Recognition of a DUF1488 domain-containing protein by a nanobody

The surface that the nanobody covered on its target, a DUF1488 domain-containing protein, was mostly helical, with hydrophobic side chains set among charged ones and a loop alongside. All structures and outcomes here were computed by prediction, and none was measured in an assay.

Target sequence: MKLEAIETNYTDVLDGVAFSMGCAGMRVVVIVTNEALVRMGLPMEDARRDPFLKEHLPLWQEIASAKFERGNYENRGSRVRILPRDLALVQFSRAS

Starting nanobody: DVQLVESGGGLVQPGGSLRLSCAASGDTSGIIAMGWYRQAPGKQRELVATIFPAGSEYYADSVKGRFTISRDNAKNTVYLQMNSLRPEDTAVYYCNARSVRSDDGLKDYWGQGTLVTVSS

Computed backbone of the complex, before any changes:
């Protein structure tokens, strides 16, 4: 099963920022954790955080899709959490 | 460190086209985004376009439909095809690579910049 982009807005939640993706007509919540954002240099108070999230939605979608395809989700597939270590799941390929 | 080598800037008439190239080399592990920023005189550097590792793309509203970012999957090289150029696209264009490593957090690497001038 593959996650698909859908129309969504960001919502603040206790442990990060949430947005939605779809899977076969069902909504899947993706949480970009505060720890992942701090790793990116964007602590909760930083005014640049919201613009960064907007400009990098495709990155979060790619990470969430990779986790979802591997079965690395929560709440029986209705939630995917993006942690600092998950930033390594999507990297450009190295030469040879 | 990551080294970025750019090419493709120049002078072009309104409505014309240019293609920018940027090759990344060195320690490219951890790169999570590559893209283009631009800075016009008296303005802050602004994001133009970004490509992500699985091929997703982001564009600033001002360039959507006119600019296309792409990547050669066999190389760490990204391109910016700029069509229907306008005088307001005049700027120095910078290649950017964003890297996240376990011990350093987010790092930005920049090319030297290439001037694009759109003028009659």
């Amino acid at each position: 099963m593959k996650l698909e982009a859908i129309e969504t807005n960001y919502t603040d939640v206790l442990d990060g920022v949430a947005f939605s993706m779809g899977c076969a007509g069902m909504r899947v919540v993706v949480i970009v954790t505060n720890e992942a954002l701090v790793r990116m240099g964007l602590p909760m108070e930083d005014a640049r955080r919201d613009p960064f999230l907007k400009e990098h939605l495709p990155l979060w979608q790619e990470i969430a899709s990779a986790k979802f395809e591997r079965g690395n989700y929560e709440n029986r597939g209705s939630r995917v959490r993006i942690l600092p270590r998950d930033l390594a799941l999507v990297q450009f390929s190295r030469a040879s | 460190d990551v080294q970025l080598v750019e090419s493709g800037g120049g002078l072009v008439q309104p409505g014309g086209s240019l293609r920018l190239s940027c090759a990344a080399s060195g320690d490219t592990s951890g790169i999570i985004a590559m893209g283009w920023y631009r800075q016009a005189p008296g303005k802050q550097r602004e994001l133009v376009a970004t490509i992500f590792p699985a091929g997703s793309e982001y564009y600033a509203d001002s360039v959507k439909g006119r600019f296309t970012i792409s990547r050669d999957n066999a190389k760490n090289t990204v391109y910016l095809q700029m069509n229907s150029l306008r005088p307001e696209d005049t700027a120095v264009y910078y290649c950017n690579a964003r890297s996240v490593r376990s011990d350093d957090g987010l790092k930005d690497y920049w090319g030297q910049g290439t001037l694009v001038t759109v003028s009659s």

Residues are numbered sequentially along each chain, not by an antibody scheme. Initially, the binder's CDR1 loop met target Phe92, CDR2 lay along the helix carrying target Glu55 to Glu62, and CDR3 reached target Arg39 and Met40. Each mutant was made from, and compared with, the best design so far, called the baseline.

The F52H form of the binder was predicted to grip the target far less tightly. In CDR2, Phe52 had rested against target His56, Pro58 and Leu59. The mutant could not be placed reliably, perhaps because histidine was too small and polar for this patch.

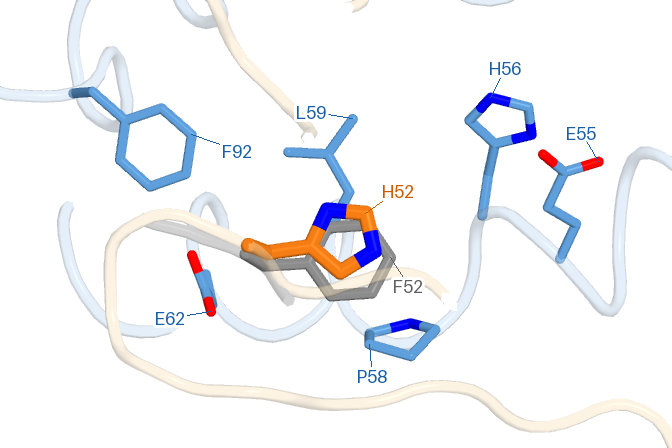
F52H near target His56, Pro58 and Leu59, with the old side chain gray, the new one orange and target residues blue. Here and below, any dashes link polar atoms that lie close in one sampled model; the text goes by what most predictions agree on, which may be fewer bonds.

With L106I, the baseline was outperformed in the prediction, and the substitution was kept. Like leucine, the CDR3 isoleucine lay against target Met40, but it lacked the backbone hydrogen bond to target Arg39. Binder Val100 also left Arg39, while binder Thr50 gained a hydrogen bond to target Glu55. This exchange did not clearly explain the gain.

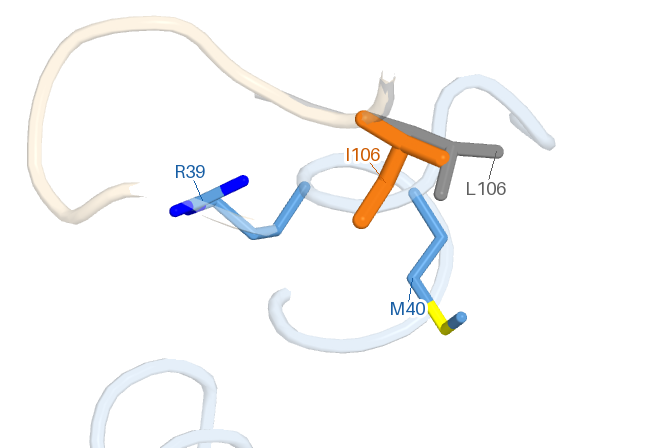
L106I beside target Arg39 and Met40.

P53A/D104Y came out ahead in predicted binding and became the baseline. In CDR2, Ala53 retained proline's contacts with target Val90 and Phe92, lost Gln91, and added a backbone hydrogen bond to Glu62, plausibly through the amide hydrogen that proline lacks. In CDR3, Tyr104 bonded through its backbone to target Arg39, where aspartate had made no lasting contact. Among other rearrangements, binder Asp61 formed a salt bridge with target Lys54. Neither substitution could be credited alone.

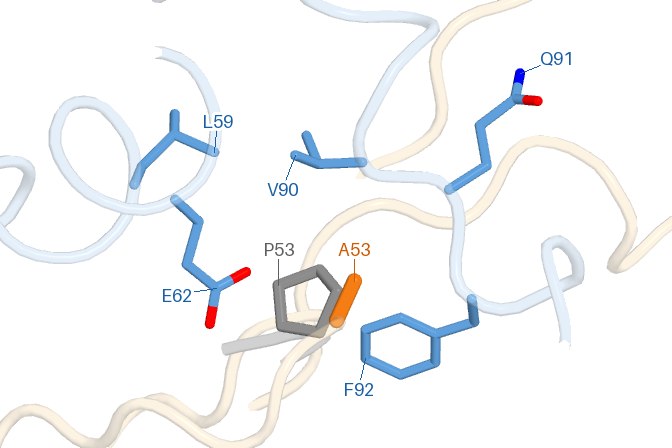
P53A among target Glu62, Val90, Gln91 and Phe92.

A54N was expected to weaken the complex greatly. Binder Ala54 had touched target Glu62 and hydrogen-bonded to it through the backbone. No dependable arrangement emerged for the mutant; a short polar side chain may have disturbed this close approach.

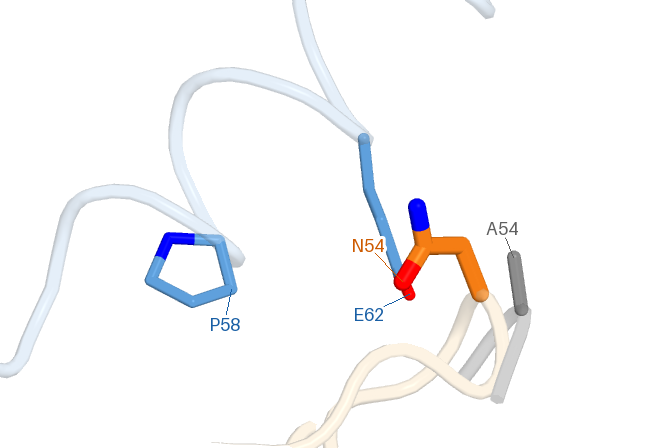
A54N laid onto the earlier pose, near target Pro58 and Glu62.

Once Y58E was made, the modelled grip was far looser than the baseline's. The CDR2 tyrosine had leaned on target Lys54 and Glu55. The mutant's position was uncertain, but replacing a ring with a negative charge near Glu55 was a likely penalty.

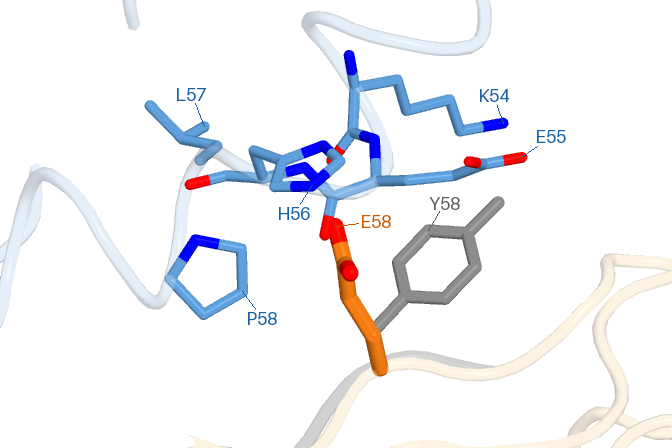
Y58E laid onto the earlier pose, near target Lys54, Glu55 and Pro58.

The I106F form was predicted to hold the target much less tightly. Binder Ile106 had nestled against target Met40 and Leu87, and the mutant found no convincing placement. Since leucine and isoleucine were both accommodated, the rigid ring was probably too bulky.

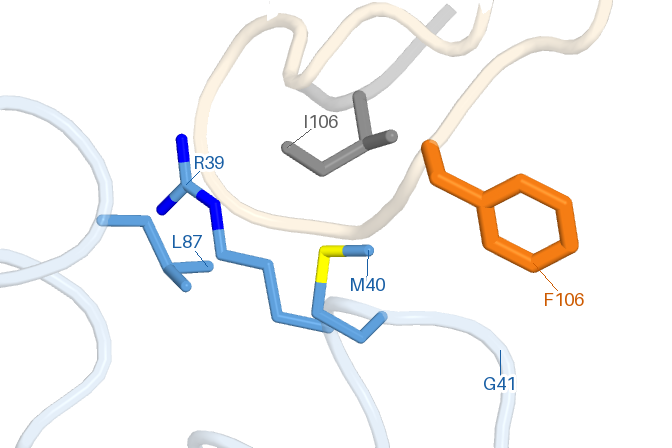
I106F near target Arg39, Met40 and Leu87.

A54R surpassed the baseline in computed binding and was carried forward. Binder Arg54 preserved alanine's contacts with target Glu62, added a hydrogen bond to that residue's backbone, and extended past target Ala66 to a salt bridge with Glu69. Unlike asparagine, arginine apparently had the reach and charge to use the next turns of the helix.

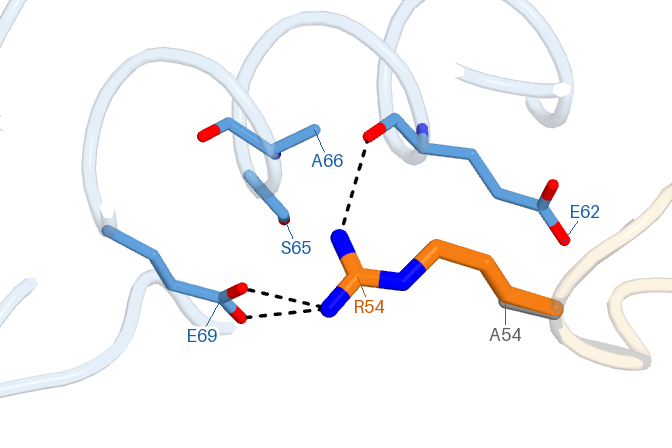
A54R alongside target Glu62, Ser65, Ala66 and Glu69.

F52Y/E57T/G105I finished ahead in the prediction, and all three substitutions entered the baseline. Binder Tyr52 kept the ring against target Pro58 and Leu59 and added a hydrogen bond to the Glu55 backbone. In CDR3, Ile105 settled against target Arg39, which glycine had only grazed. Binder position 57 stayed at the fringe of target Pro58. Either new contact could have helped, but their effects were not separated.

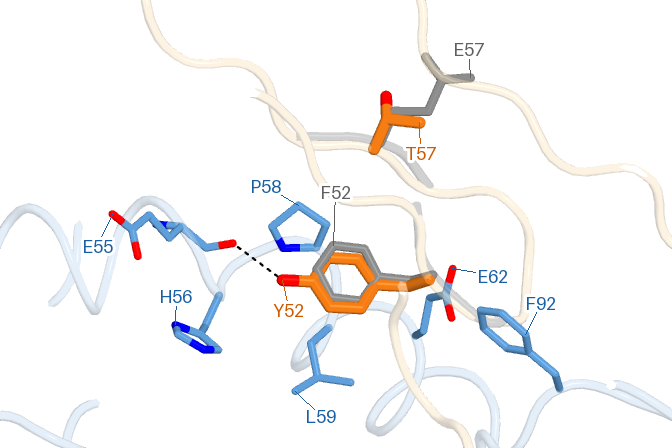
F52Y/E57T near target Glu55, Pro58 and Leu59.

T28N/S29N/Y52E was expected to weaken the complex severely. Binder Glu52 retained none of tyrosine's contacts, and the nanobody adopted a different pose. In CDR1, Asn29 met target Asp15 and Arg81, whereas serine had skimmed Gln91; binder position 28 remained free. Losing the ring was a plausible cause, though not an isolated one.

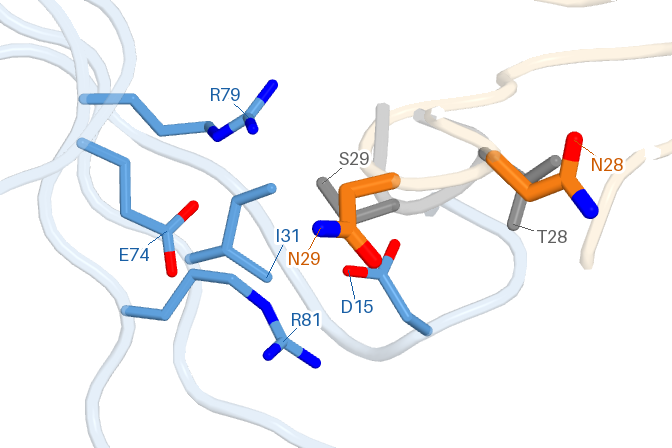
T28N/S29N near target Asp15 and Arg81, with the old binder laid onto the new pose.

With S56D in place, the binder was predicted to grip far more loosely. Ser56 in CDR2 had hydrogen-bonded to target Glu62 through both backbone and side chain. Aspartate kept the backbone bond but replaced the hydroxyl with a negative charge beside the glutamate, presumably causing repulsion. Binder Arg98 also lost its hydrogen bond to target His56.

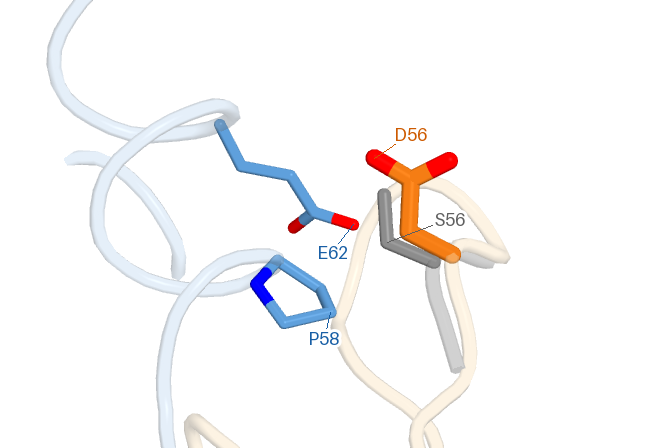
S56D beside target Pro58 and Glu62.

The T28I form gripped about as tightly as the baseline in the model and was not retained. Neither side chain at this CDR1 position made a steady contact with the target, which probably explained the indifference.

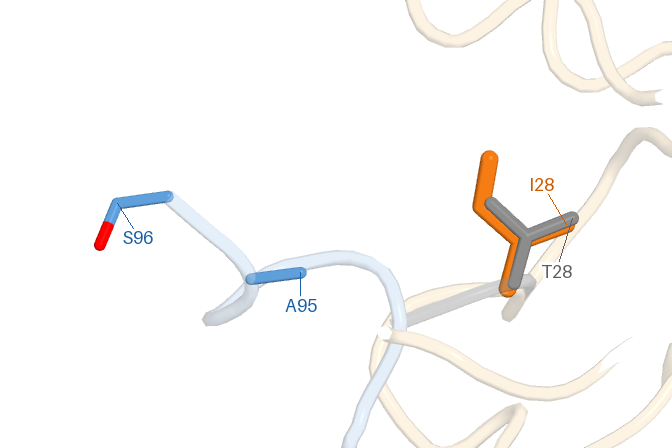
T28I with target Ala95 and Ser96.

Against G30D/R54K/Y58W, the baseline remained by far the better predicted binder. Lysine at binder position 54 stayed on target Glu62 but lost Ala66 and the Glu69 salt bridge. Binder Asp30 gained a hydrogen bond to target Gln91, and binder Trp58 bonded to the backbone of target Lys54 and Glu55. Meanwhile, binder Tyr52, Gly55 and Asp61 lost their respective bonds to target Glu55, Glu62 and Lys54. The new bonds apparently did not repay the disruption, for which no single substitution could be blamed.

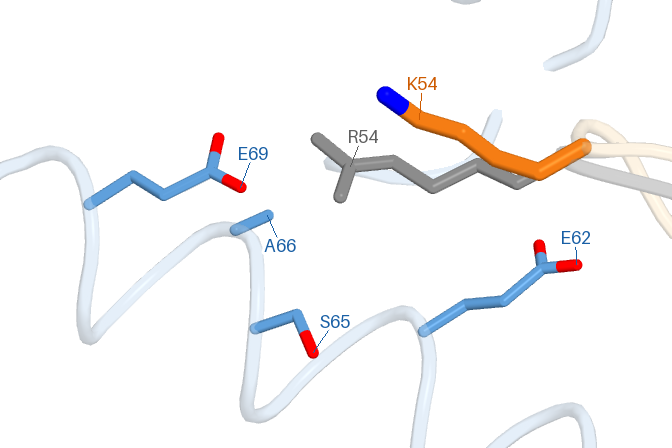
R54K alongside target Glu62, Ala66 and Glu69.

S29Y/Y104P fell far behind the baseline in predicted binding. Binder Tyr104 had bonded to target Arg39 and covered Pro84, Arg85 and Ala88, whereas proline merely brushed Arg39. The pose shifted, and binder Ile106 lost target Leu87. Binder position 29 was marginal before and after, so suspicion fell mainly on the proline, which both removed an aromatic ring and constrained the backbone.

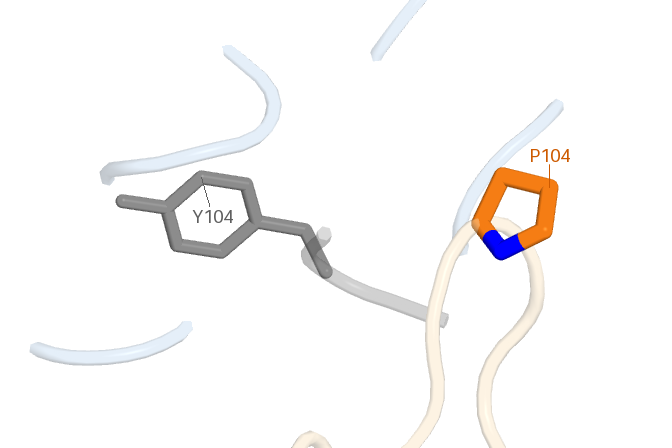
Y104P, with the old binder laid onto the new pose.

M34V/I51W was expected to destabilize the complex greatly. Met34 in CDR1 had pressed against target Phe92, which Ile51 in CDR2 only just reached. Shortening one side chain and enlarging the other may have spoiled the seat for Phe92, but the mutant gave no trustworthy pose to confirm this.

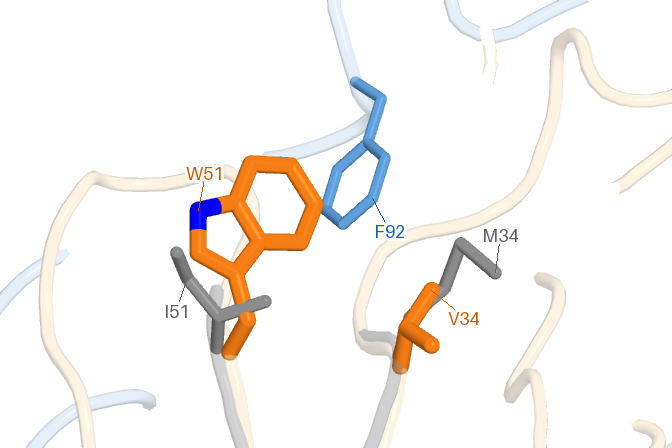
M34V/I51W laid onto the earlier pose, near target Phe92.

Once Y52V was made, the computed grip was much looser. Binder Val52 still touched target Pro58 and Leu59, and now Glu62, but lost the hydrogen bond to the Glu55 backbone. Phenylalanine had served without that bond, suggesting that the large ring itself mattered.

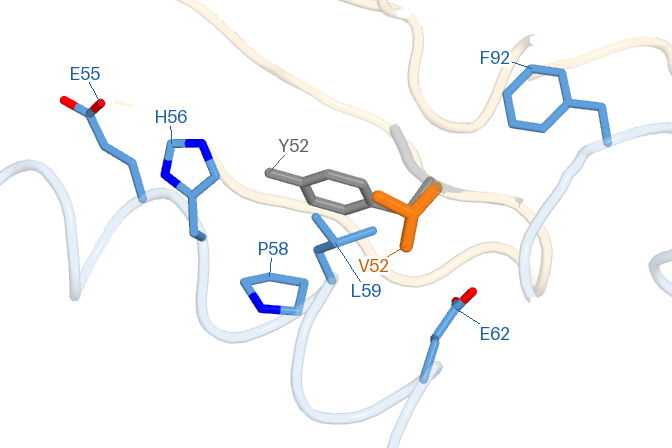
Y52V near target Glu55, Pro58, Leu59 and Glu62.

The I32M/R98K/D103E form was predicted to grip less tightly. In CDR3, Arg98 had hydrogen-bonded to target His56 and the Met40 backbone, whereas lysine scarcely reached Met40. In CDR1, Met32 kept target Met40 but traded Val90 and Gln91 for Leu59 and Leu87. Binder Glu103 added a contact with target Arg85, while binder Tyr104 left target Pro84, Arg85 and Ala88. Any of these losses might have contributed.

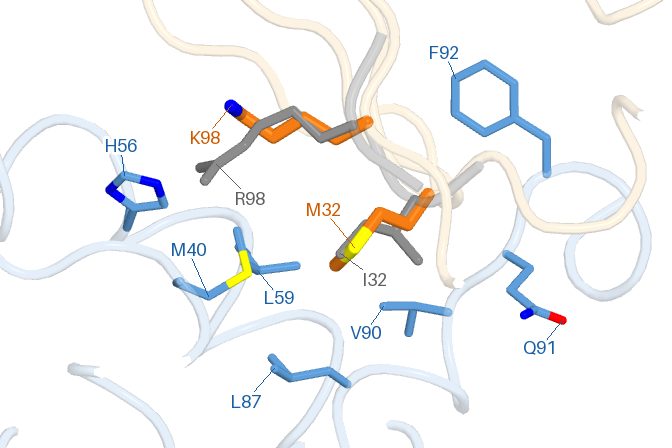
I32M/R98K among target Met40, His56, Leu59 and Leu87.

T28S/I31P roughly matched the baseline as a predicted binder and was not adopted. In CDR1, Pro31 preserved isoleucine's contact and backbone hydrogen bond with target Phe92, presumably bonding through its carbonyl oxygen. Binder Ser28 came only faintly into contact with target Arg94.

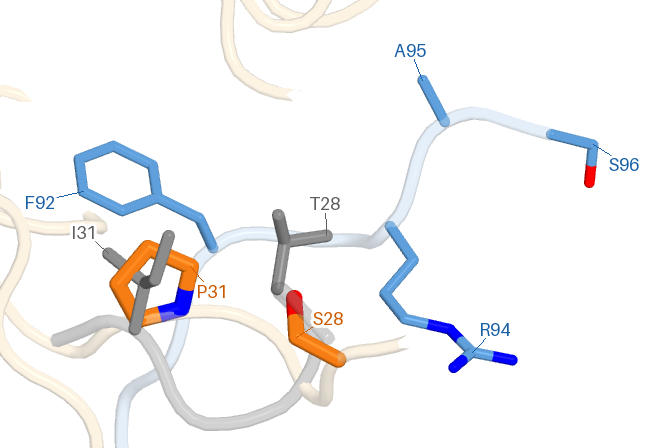
T28S/I31P near target Phe92 and Arg94.

The best design overall carried F52Y/P53A/A54R/E57T/D104Y/G105I/L106I and was predicted to bind far better than the starting nanobody.

Final sequence: DVQLVESGGGLVQPGGSLRLSCAASGDTSGIIAMGWYRQAPGKQRELVATIYARGSTYYADSVKGRFTISRDNAKNTVYLQMNSLRPEDTAVYYCNARSVRSDYIIKDYWGQGTLVTVSS

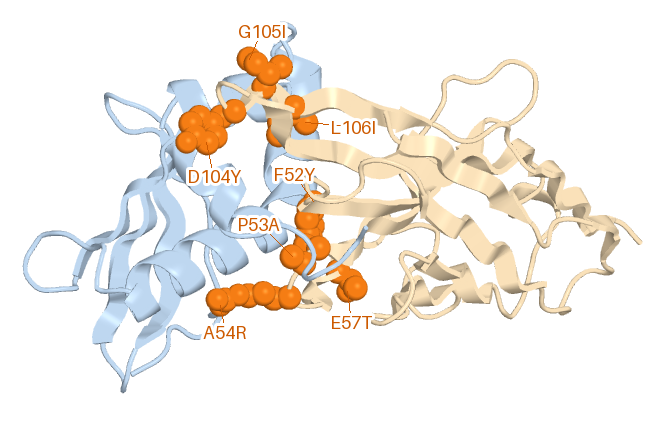
The final complex, with the target pale blue, the binder pale orange and side chains that differ from the start as orange spheres.

The predictions favored a CDR2 fitted closely around target Glu62. On the binder, this meant tyrosine or phenylalanine at 52, backbone hydrogen bonds from 53 through 56, arginine at 54 to reach target Glu69, serine at 56 and tyrosine at 58. In CDR3, the favored combination was Arg98, Tyr104 and the aliphatic Ile105 and Ile106, covering target Arg39, Met40 and the helix around Leu87. Binder positions 31 and 34 cradled target Phe92, while binder position 28 tolerated change.

The predictions disfavored acidic side chains at binder positions 56 and 58, smaller residues at 52, asparagine at 54 and phenylalanine at 106. Less certainly, because they came with other substitutions, they also argued against proline at 104, reshaping positions 34 and 51, and treating lysine as a stand-in for arginine at 54 or 98.